Designing an antibody against a Hepatospora eriocheir tRNA-intron lyase

The target is the tRNA-intron lyase of Hepatospora eriocheir, possibly just one domain of it. Its site combines helix residues W14, K16, S17 and N18, loop residues N19, L20 and L36, and strand residues Y21, Y46, L75, L85 and F87.

Target sequence: MIDKQNSLKLVKDWIKSNNLYYTDGIKYGMDLLLYLDDPDKVHSTYGLIIYNEQITYEYLIALQRVCASCKKVLLIVKVGENEELEFLSVKRFNNL

The starting antibody Fv: VH: QVQLQESGAEVMKPGASVKISCKATGYNISIFKMEWVKQRPGHGLEWIGEILQVIDLEYYNEKFKGKATFTADTSSNTAYMQLSSLTSEDSAVYYCARLGYGTFYWGQGTTLTVSS VL: DIELTQSPATLSVTPGDSVSLSCRASQSVDDDLHWYQQKSHESPRLLIKYASERESGIPSRFSGSGSGTDFTLSINSVETEDFGMYFCQQSNPLPTTFGGGTKLEIK

This is the structural model for those sequences.
């Protein structure tokens, strides 16, 4: 199983490879905030969380609501054992 | 090896629309930015914008909003740019490109001629 | 939008000469400035990325320098295959912009 620090490094490398920018997302309950341009010049556009099996559906829904309230898009990224990135979506079918 | 192959040259009438394709081989277009560039003689190179499908990113240069529309088809690994309401100012060579960190890749260019 | 001003517009030289091409940005772009060569009917070819990093496979006679607003592409001992257009590109901030180009031609 790939650890959190290595997963975070792989995600950061992917962000840099696409000429995107990031800062720490801890104040939003997320791993990273993503920016289309220099964080000193623009607001973040995405909130990013690295998925793990301990993260509940309810928690992801809460993060989606936080992102929506701040006009950000939630990105959920799973880092597989082969170090490939998979982008996940939160399904709307929830009968809580 | 990474390769970007664009669709062939087009001759169009004013007012029409055209869709230029860019087929990628050697990588998955859904997880890397695809950028589009216009080149006219005497006007140099103009960045049209970019698409990154997995984050729903479509960013258009203000000069091309309403003119250009980007899409991507992951099943064919092909990106598209549609140009609408063509005028003679749209006559140019159009490139798709991947200009991220690392090696930069350019398509061969698609020549568009708009004439009455 | 950041304006990139290249000079001279045309540079006529004899093979073996050494030349410098200028790119000036209207405001700082840090080191996010890239240099391309383009020959007739070909796609742009990356020479230098991030102001000074030579792309793999590019001859050592090409070098880049500068930061902020003033950038230079240098070609030591121009060879016949070097004639063509040269342009700069900035990649921070958006939108990405290009210089108008310098034509390097044989005297």
């Amino acid at each position: 199983m790939i650890d959190k620090q290595n997963s975070l490094k792989l995600v950061k490398d992917w962000i840099k490879s696409n000429n995107l920018y990031y800062t720490d997302g801890i104040k939003y309950g997320m791993d990273l905030l993503l920016y289309l341009d220099d964080p000193d010049k623009v607001h973040s556009t995405y909130g990013l969380i690295i998925y793990n099996e301990q993260i509940t559906y309810e928690y992801l829904i809460a993060l989606q609501r936080v992102c929506a309230s701040c006009k950000k898009v939630l990105l959920i990224v799973k880092v597989g054992e082969n170090e490939e990135l998979e982008f996940l979506s939160v399904k709307r079918f929830n009968n809580l | 090896q990474v390769q970007l192959q664009e669709s062939g040259a087009e001759v169009m009438k004013p007012g029409a629309s055209v869709k230029i394709s860019c087929k990628a081989t050697g990588y998955n277009i859904s997880i890397f930015k695809m950028e589009w560039v216009k080149q006219r003689p005497g006007h140099g190179l103009e960045w049209i914008g970019e698409i990154l499908q997995v984050i729903d990113l479509e960013y258009y240069n203000e000069k091309f909003k309403g003119k250009a529309t980007f899409t991507a088809d992951t099943s064919s690994n092909t990106a598209y740019m549609q140009l609408s309401s063509l005028t003679s100012e749209d006559s140019a060579v159009y490139y798709c490109a991947r200009l991220g960190y690392g090696t930069f890749y350019w398509g061969q260019g698609t020549t568009l001629t708009v004439s009455s | 939008d950041i304006e990139l001003t290249q000079s001279p517009a045309t540079l006529s030289v004899t093979p073996g000469d050494s030349v410098s091409l200028s790119c000036r940005a209207s405001q700082s772009v840090d080191d996010d400035l890239h240099w391309y060569q383009q020959k007739s009917h070909e796609s742009p070819r990356l020479l230098i990325k991030y102001a000074s990093e030579r792309e793999s496979g590019i001859p050592s006679r090409f070098s880049g320098s500068g930061s902020g607003t003033d950038f230079t592409l240098s070609i030591n001992s121009v060879e016949t295959e070097d004639f063509g257009m040269y342009f700069c590109q900035q990649s921070n901030p958006l939108p990405t912009t290009f210089g108008g180009g310098t034509k390097l031609e044989i005297k």

Residues are numbered sequentially along each chain, not by an antibody scheme. All structures and binding changes here come from computation, with nothing measured in a laboratory. Each mutant is built on the running best and compared with it.

Problem: Heavy-chain L52E/G100P and light-chain L94F go into the starting design. What happens?

Solution: Predicted binding is far weaker, and the edits are dropped. Heavy-chain L52 originally rests against target W14 and N18, while the other edited positions only graze the target. Putting a charge beside tryptophan or stiffening CDR-H3 with proline could be costly, but the mutant cannot be placed reliably enough to tell.

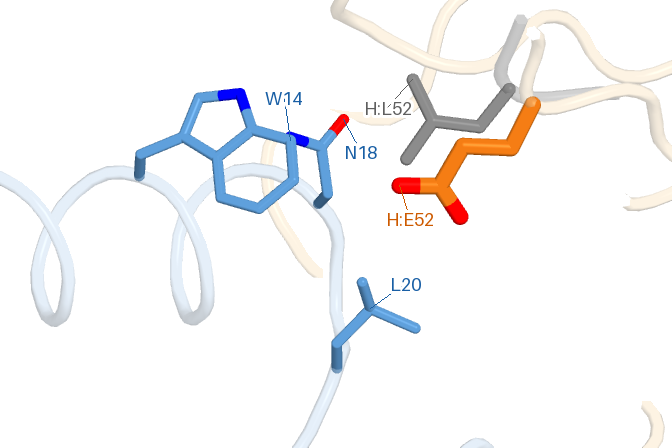
Heavy-chain L52E laid onto the earlier pose near target W14, N18 and L20, with the old side chain gray, the new one orange and target residues blue. The close-ups each come from a single predicted structure, whose polar contacts are dashed; the discussion ignores those that don't recur across predictions.

Problem: How does heavy-chain K33N/L52S/I55V compare?

Solution: The predicted effect is strongly negative, so the starting design stays. In that design, heavy-chain K33 hydrogen-bonds to target N18, and I55 nestles against target Y46, L75 and F87. Every edit shortens a contacting side chain, which may leave gaps, though no trustworthy pose emerges to confirm this.

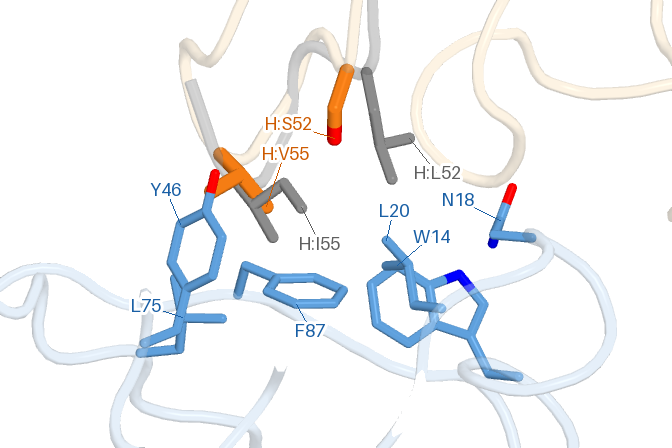
Heavy-chain I55V and L52S laid onto the earlier pose near target W14, N18, Y46, L75 and F87.

Problem: What follows from heavy-chain I31L/I55L, in CDR-H1 and CDR-H2?

Solution: Predicted binding is stronger, and this becomes the running best. Heavy-chain L31 keeps its backbone hydrogen bonds to target W14 and N18 and now reaches F87. Heavy-chain L55 trades target F87 for W14 while holding Y46 and L75. Leucine branches farther from the backbone than isoleucine, which may suit this hydrophobic patch, although neither edit is tested alone.

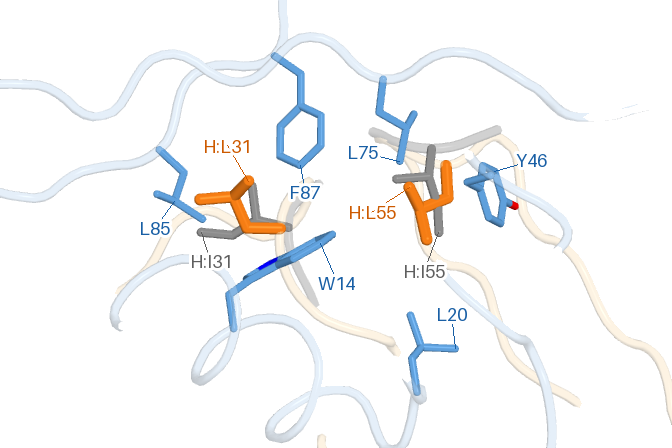
Heavy-chain I55L and I31L among target W14, Y46, L75 and F87.

Problem: What is the effect of heavy-chain L57V/L99P/G100E?

Solution: The predicted effect is negative, and none is kept. Heavy-chain V57 still meets target L36, but P99 and E100 only skim the site. Despite new contacts elsewhere, heavy-chain Y101 loses its backbone hydrogen bond to target S17, and heavy-chain L52 leaves target N18. Proline may distort CDR-H3.

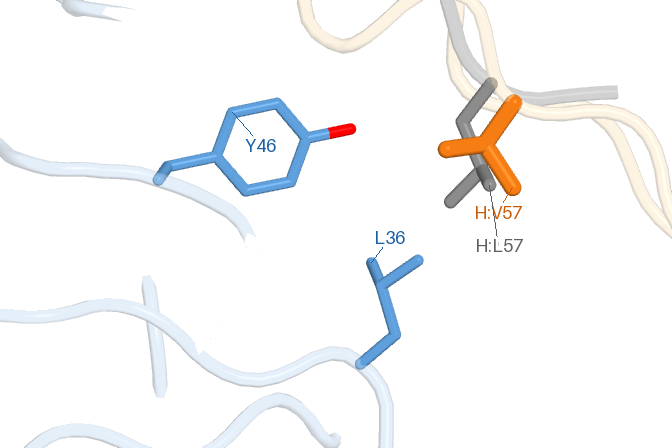
Heavy-chain L57V beside target L36 and Y46.

Problem: How does heavy-chain G100E/Y101S fare with light-chain D32R?

Solution: This mutant has stronger predicted binding and takes over as the running best. Heavy-chain E100 lies against target S17 and hydrogen-bonds to it, while S101 keeps the backbone bond that tyrosine made there. Light-chain S91 and N92 gain hydrogen bonds to target N19 and Y21 respectively, though light-chain R32 has no lasting contact. Glutamate suits a serine hydroxyl, but it also appeared in the previous mutant, so its value probably depends on its neighbours.

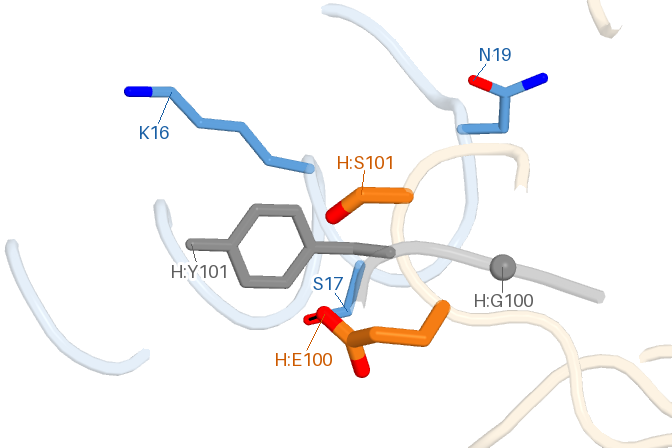
Heavy-chain Y101S and G100E near target K16, S17 and N19.

Problem: What comes of heavy-chain L99T with light-chain N92Y?

Solution: Predicted binding is about the same, so the running best stands. Heavy-chain T99 loosens the contact leucine had with target N18. Light-chain Y92 exchanges the hydrogen bond to target Y21 for bonds to D37 and K41. Gains and losses may cancel.

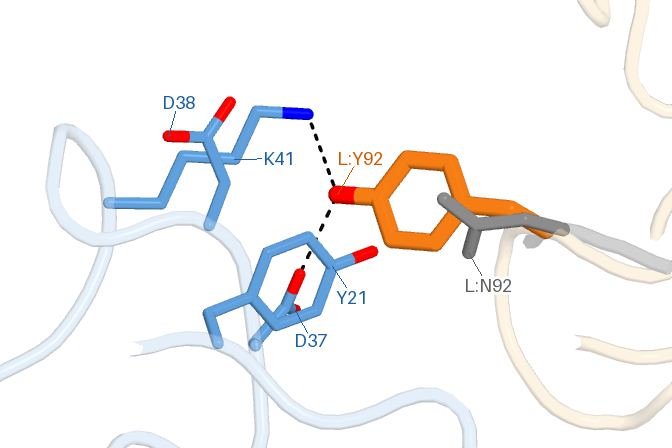
Light-chain N92Y near target Y21, D37 and K41.

Problem: What does heavy-chain L31A/F32W/S101V do?

Solution: Predicted binding becomes much weaker, and the mutant is set aside. Heavy-chain A31 keeps its backbone bonds but no longer reaches target F87, while W32 touches target W14 and S17 as phenylalanine did. Heavy-chain V101 contacts target S17 without the backbone bond, and heavy-chain E100 loses its bond there too. Both the hydrophobic and polar losses could matter.

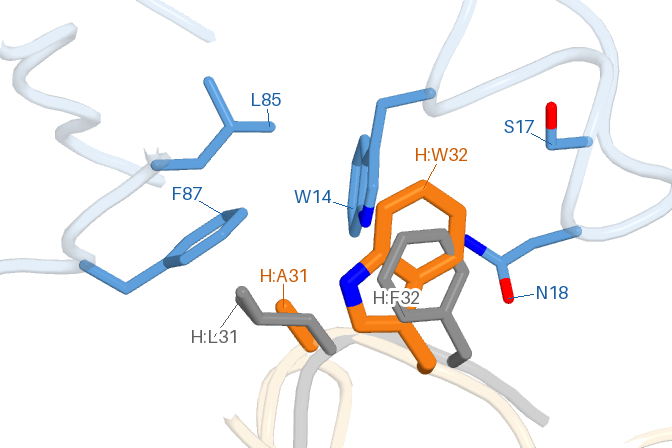
Heavy-chain L31A and F32W near target W14, S17, N18 and F87.

Problem: How does the CDR-H3 pair heavy-chain L99Q/E100K turn out?

Solution: The predicted effect is neutral, and the edits are not adopted. Both new side chains merely brush the target, giving up close contact with its N18 and S17. That a charge reversal is tolerated suggests the hydrogen bond from heavy-chain E100 is not essential.

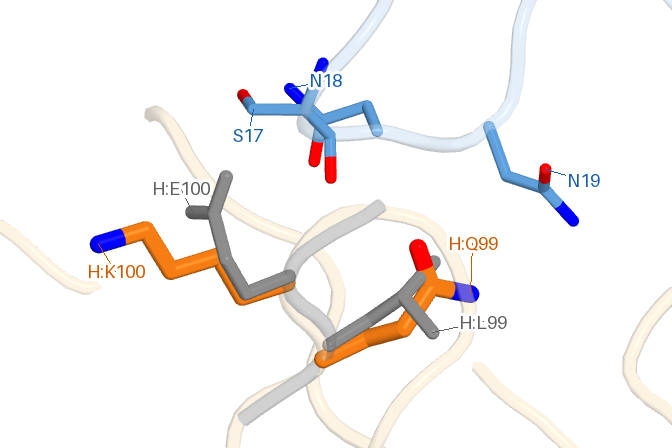
Heavy-chain L99Q and E100K beside target S17, N18 and N19.

Problem: What happens with heavy-chain K33Y/S101T?

Solution: The predicted effect is sharply negative, leaving the running best in place. Heavy-chain K33 and S101 had been hydrogen-bonded to target N18 and S17 respectively. A rigid ring replacing flexible lysine, or a branch added to serine, might crowd the helix, but the mutant's pose is too uncertain to say.

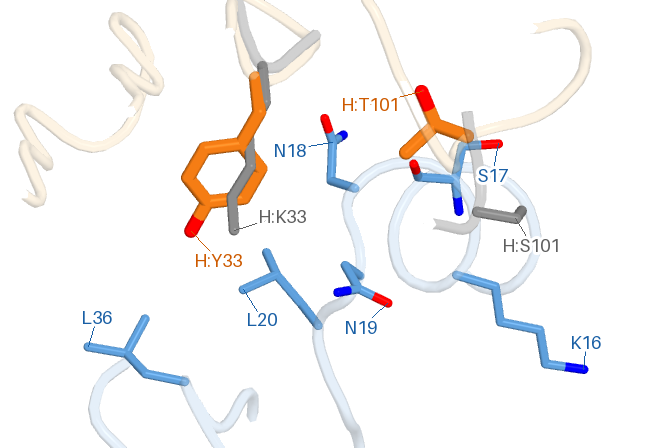
Heavy-chain K33Y and S101T laid onto the earlier pose near target S17, N18, N19 and L20.

Problem: Where does heavy-chain F32L/S101M leave the design?

Solution: Predicted binding is far weaker, and neither edit carries forward. Heavy-chain L32 loses the ring's contact with target W14. Heavy-chain M101 leans against target S17 and N19, but the bonds from heavy-chain positions 100 and 101 to S17 vanish. A new bond from heavy-chain R98 to that residue's backbone apparently cannot compensate.

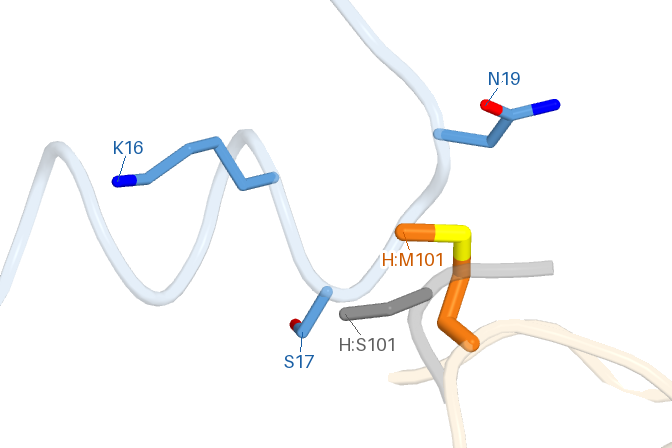
Heavy-chain S101M beside target K16, S17 and N19.

Problem: What is the result of heavy-chain L99Q/S101E?

Solution: Predicted binding is essentially unchanged, and the running best remains. Heavy-chain Q99 swaps contact with target N18 for a hydrogen bond to the N19 backbone. Heavy-chain E101 preserves the backbone bond to target S17, so this position can accept something larger than serine.

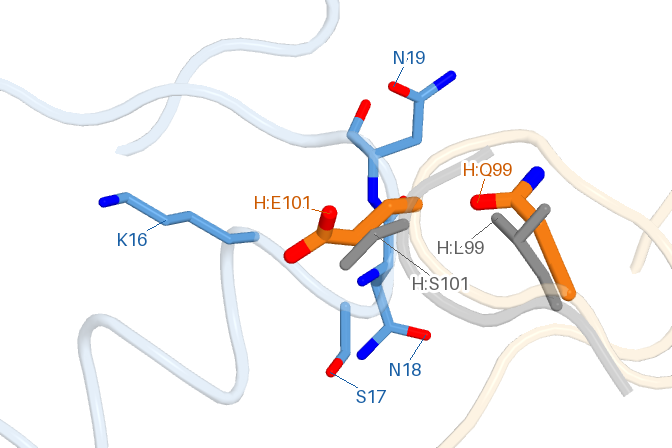
Heavy-chain S101E and L99Q near target S17, N18 and N19.

Problem: How does heavy-chain K33R/L55F/S101D perform?

Solution: The predicted effect is heavily negative, so it is discarded. Heavy-chain R33 and D101 retain the hydrogen bonds at their positions, and F55 extends to target L20, L34 and L36. However, heavy-chain V54 leaves target W14, and heavy-chain F32 and E100 loosen from target S17. The larger ring may displace its neighbours, though the contacts do not single out a cause.

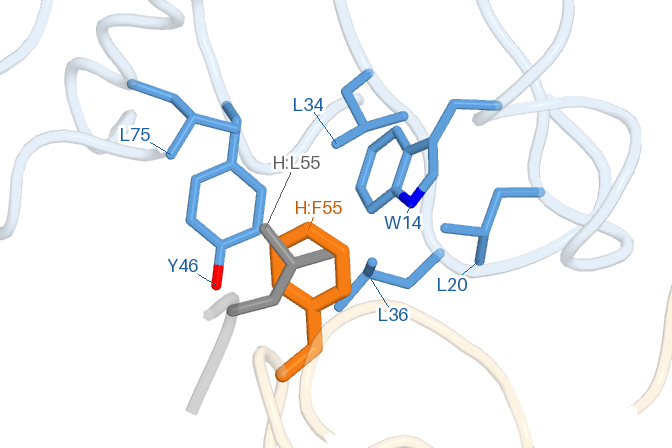
Heavy-chain L55F among target W14, L20, L34, L36, Y46 and L75.

Problem: What changes with heavy-chain L57M/E100D?

Solution: Predicted binding is weaker, and the edits are left behind. Heavy-chain M57 only grazes target L36, where leucine sat snugly. The shorter heavy-chain D100 bonds to target N19 instead of S17, and heavy-chain S101 loses its backbone bond to S17. CDR-H3 seems to shift along the site.

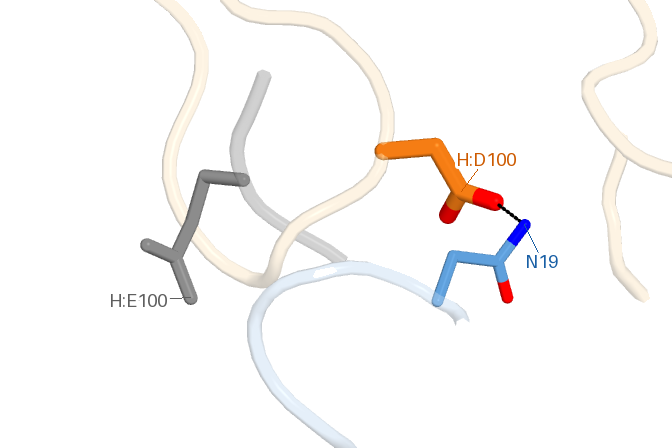
Heavy-chain E100D near target N19, with the old binder laid onto the new pose.

Problem: What about heavy-chain V54I/G102T?

Solution: The predicted effect is negative, so the running best holds. Heavy-chain I54 touches target W14 and F87 just as valine did, while T102 makes no persistent contact. Heavy-chain F32 and E100 loosen from target S17, and heavy-chain L99 from target N18. Glycine may permit a loop shape that threonine resists.

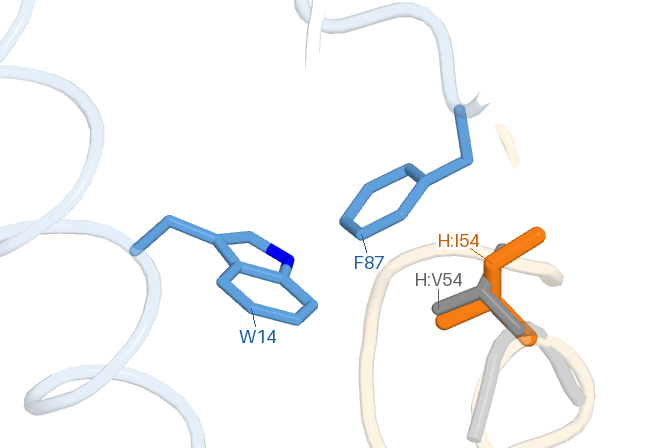
Heavy-chain V54I against target W14 and F87.

Problem: What does heavy-chain L31F/L99V bring?

Solution: This mutant's predicted binding is weaker, and it is not retained. Heavy-chain F31 adds target L85 to its contacts and V99 still meets target N18, but heavy-chain F32 slips from target S17. These small shifts do not clearly explain the decline.

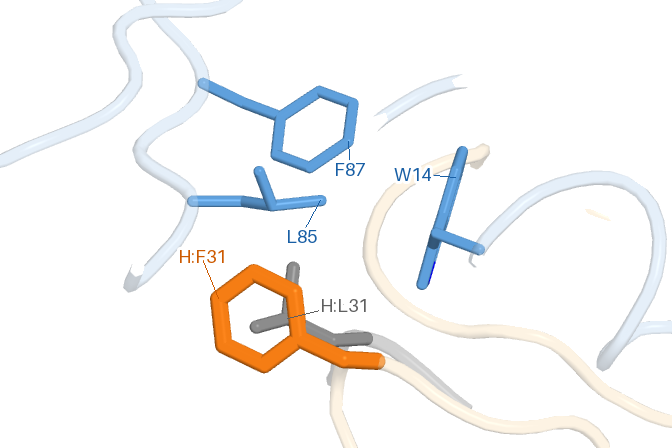
Heavy-chain L31F near target W14, L85 and F87.

The overall best carries heavy-chain I31L/I55L/G100E/Y101S and light-chain D32R. Its interface is modelled with confidence, and its predicted binding is far stronger than at the start.

Final sequence: VH: QVQLQESGAEVMKPGASVKISCKATGYNISLFKMEWVKQRPGHGLEWIGEILQVLDLEYYNEKFKGKATFTADTSSNTAYMQLSSLTSEDSAVYYCARLESGTFYWGQGTTLTVSS VL: DIELTQSPATLSVTPGDSVSLSCRASQSVDDRLHWYQQKSHESPRLLIKYASERESGIPSRFSGSGSGTDFTLSINSVETEDFGMYFCQQSNPLPTTFGGGTKLEIK

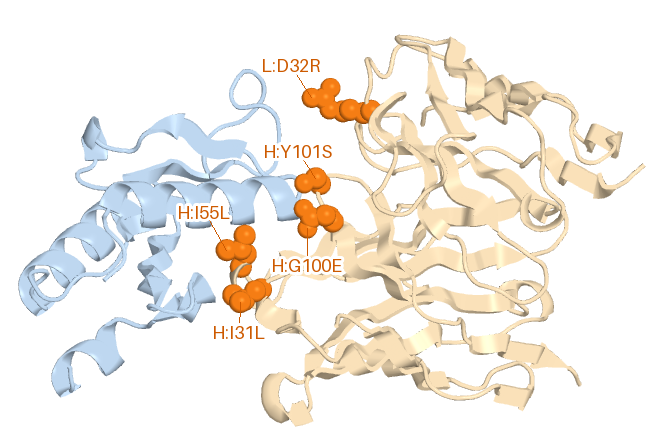
The whole final complex, with the target pale blue, the binder pale orange and side chains that differ from the start as orange spheres.

Because the edits come in groups, preferences at single positions are inferences. The predictions favor medium-sized hydrophobic side chains over target W14, Y46, L75, F87 and L36, supplied by heavy-chain L31, V54, L55 and L57. Mutants with smaller or larger residues there fare worse, even when contacts are added.

Along the target helix, they favor an aromatic F32, a flexible K33 and a hydrophobic L52 on the heavy chain, with backbone hydrogen bonds to target W14, S17 and N18. Heavy-chain position 101 does well with serine or glutamate, and position 100 with glutamate or lysine. Heavy-chain position 99 accepts leucine, threonine or glutamine, and light-chain position 92 asparagine or tyrosine.

The predictions argue against proline in CDR-H3, replacing heavy-chain G102, and valine, threonine, methionine or aspartate at heavy-chain position 101. Above all, they favor avoiding combinations that pull the heavy chain away from target S17 and N18.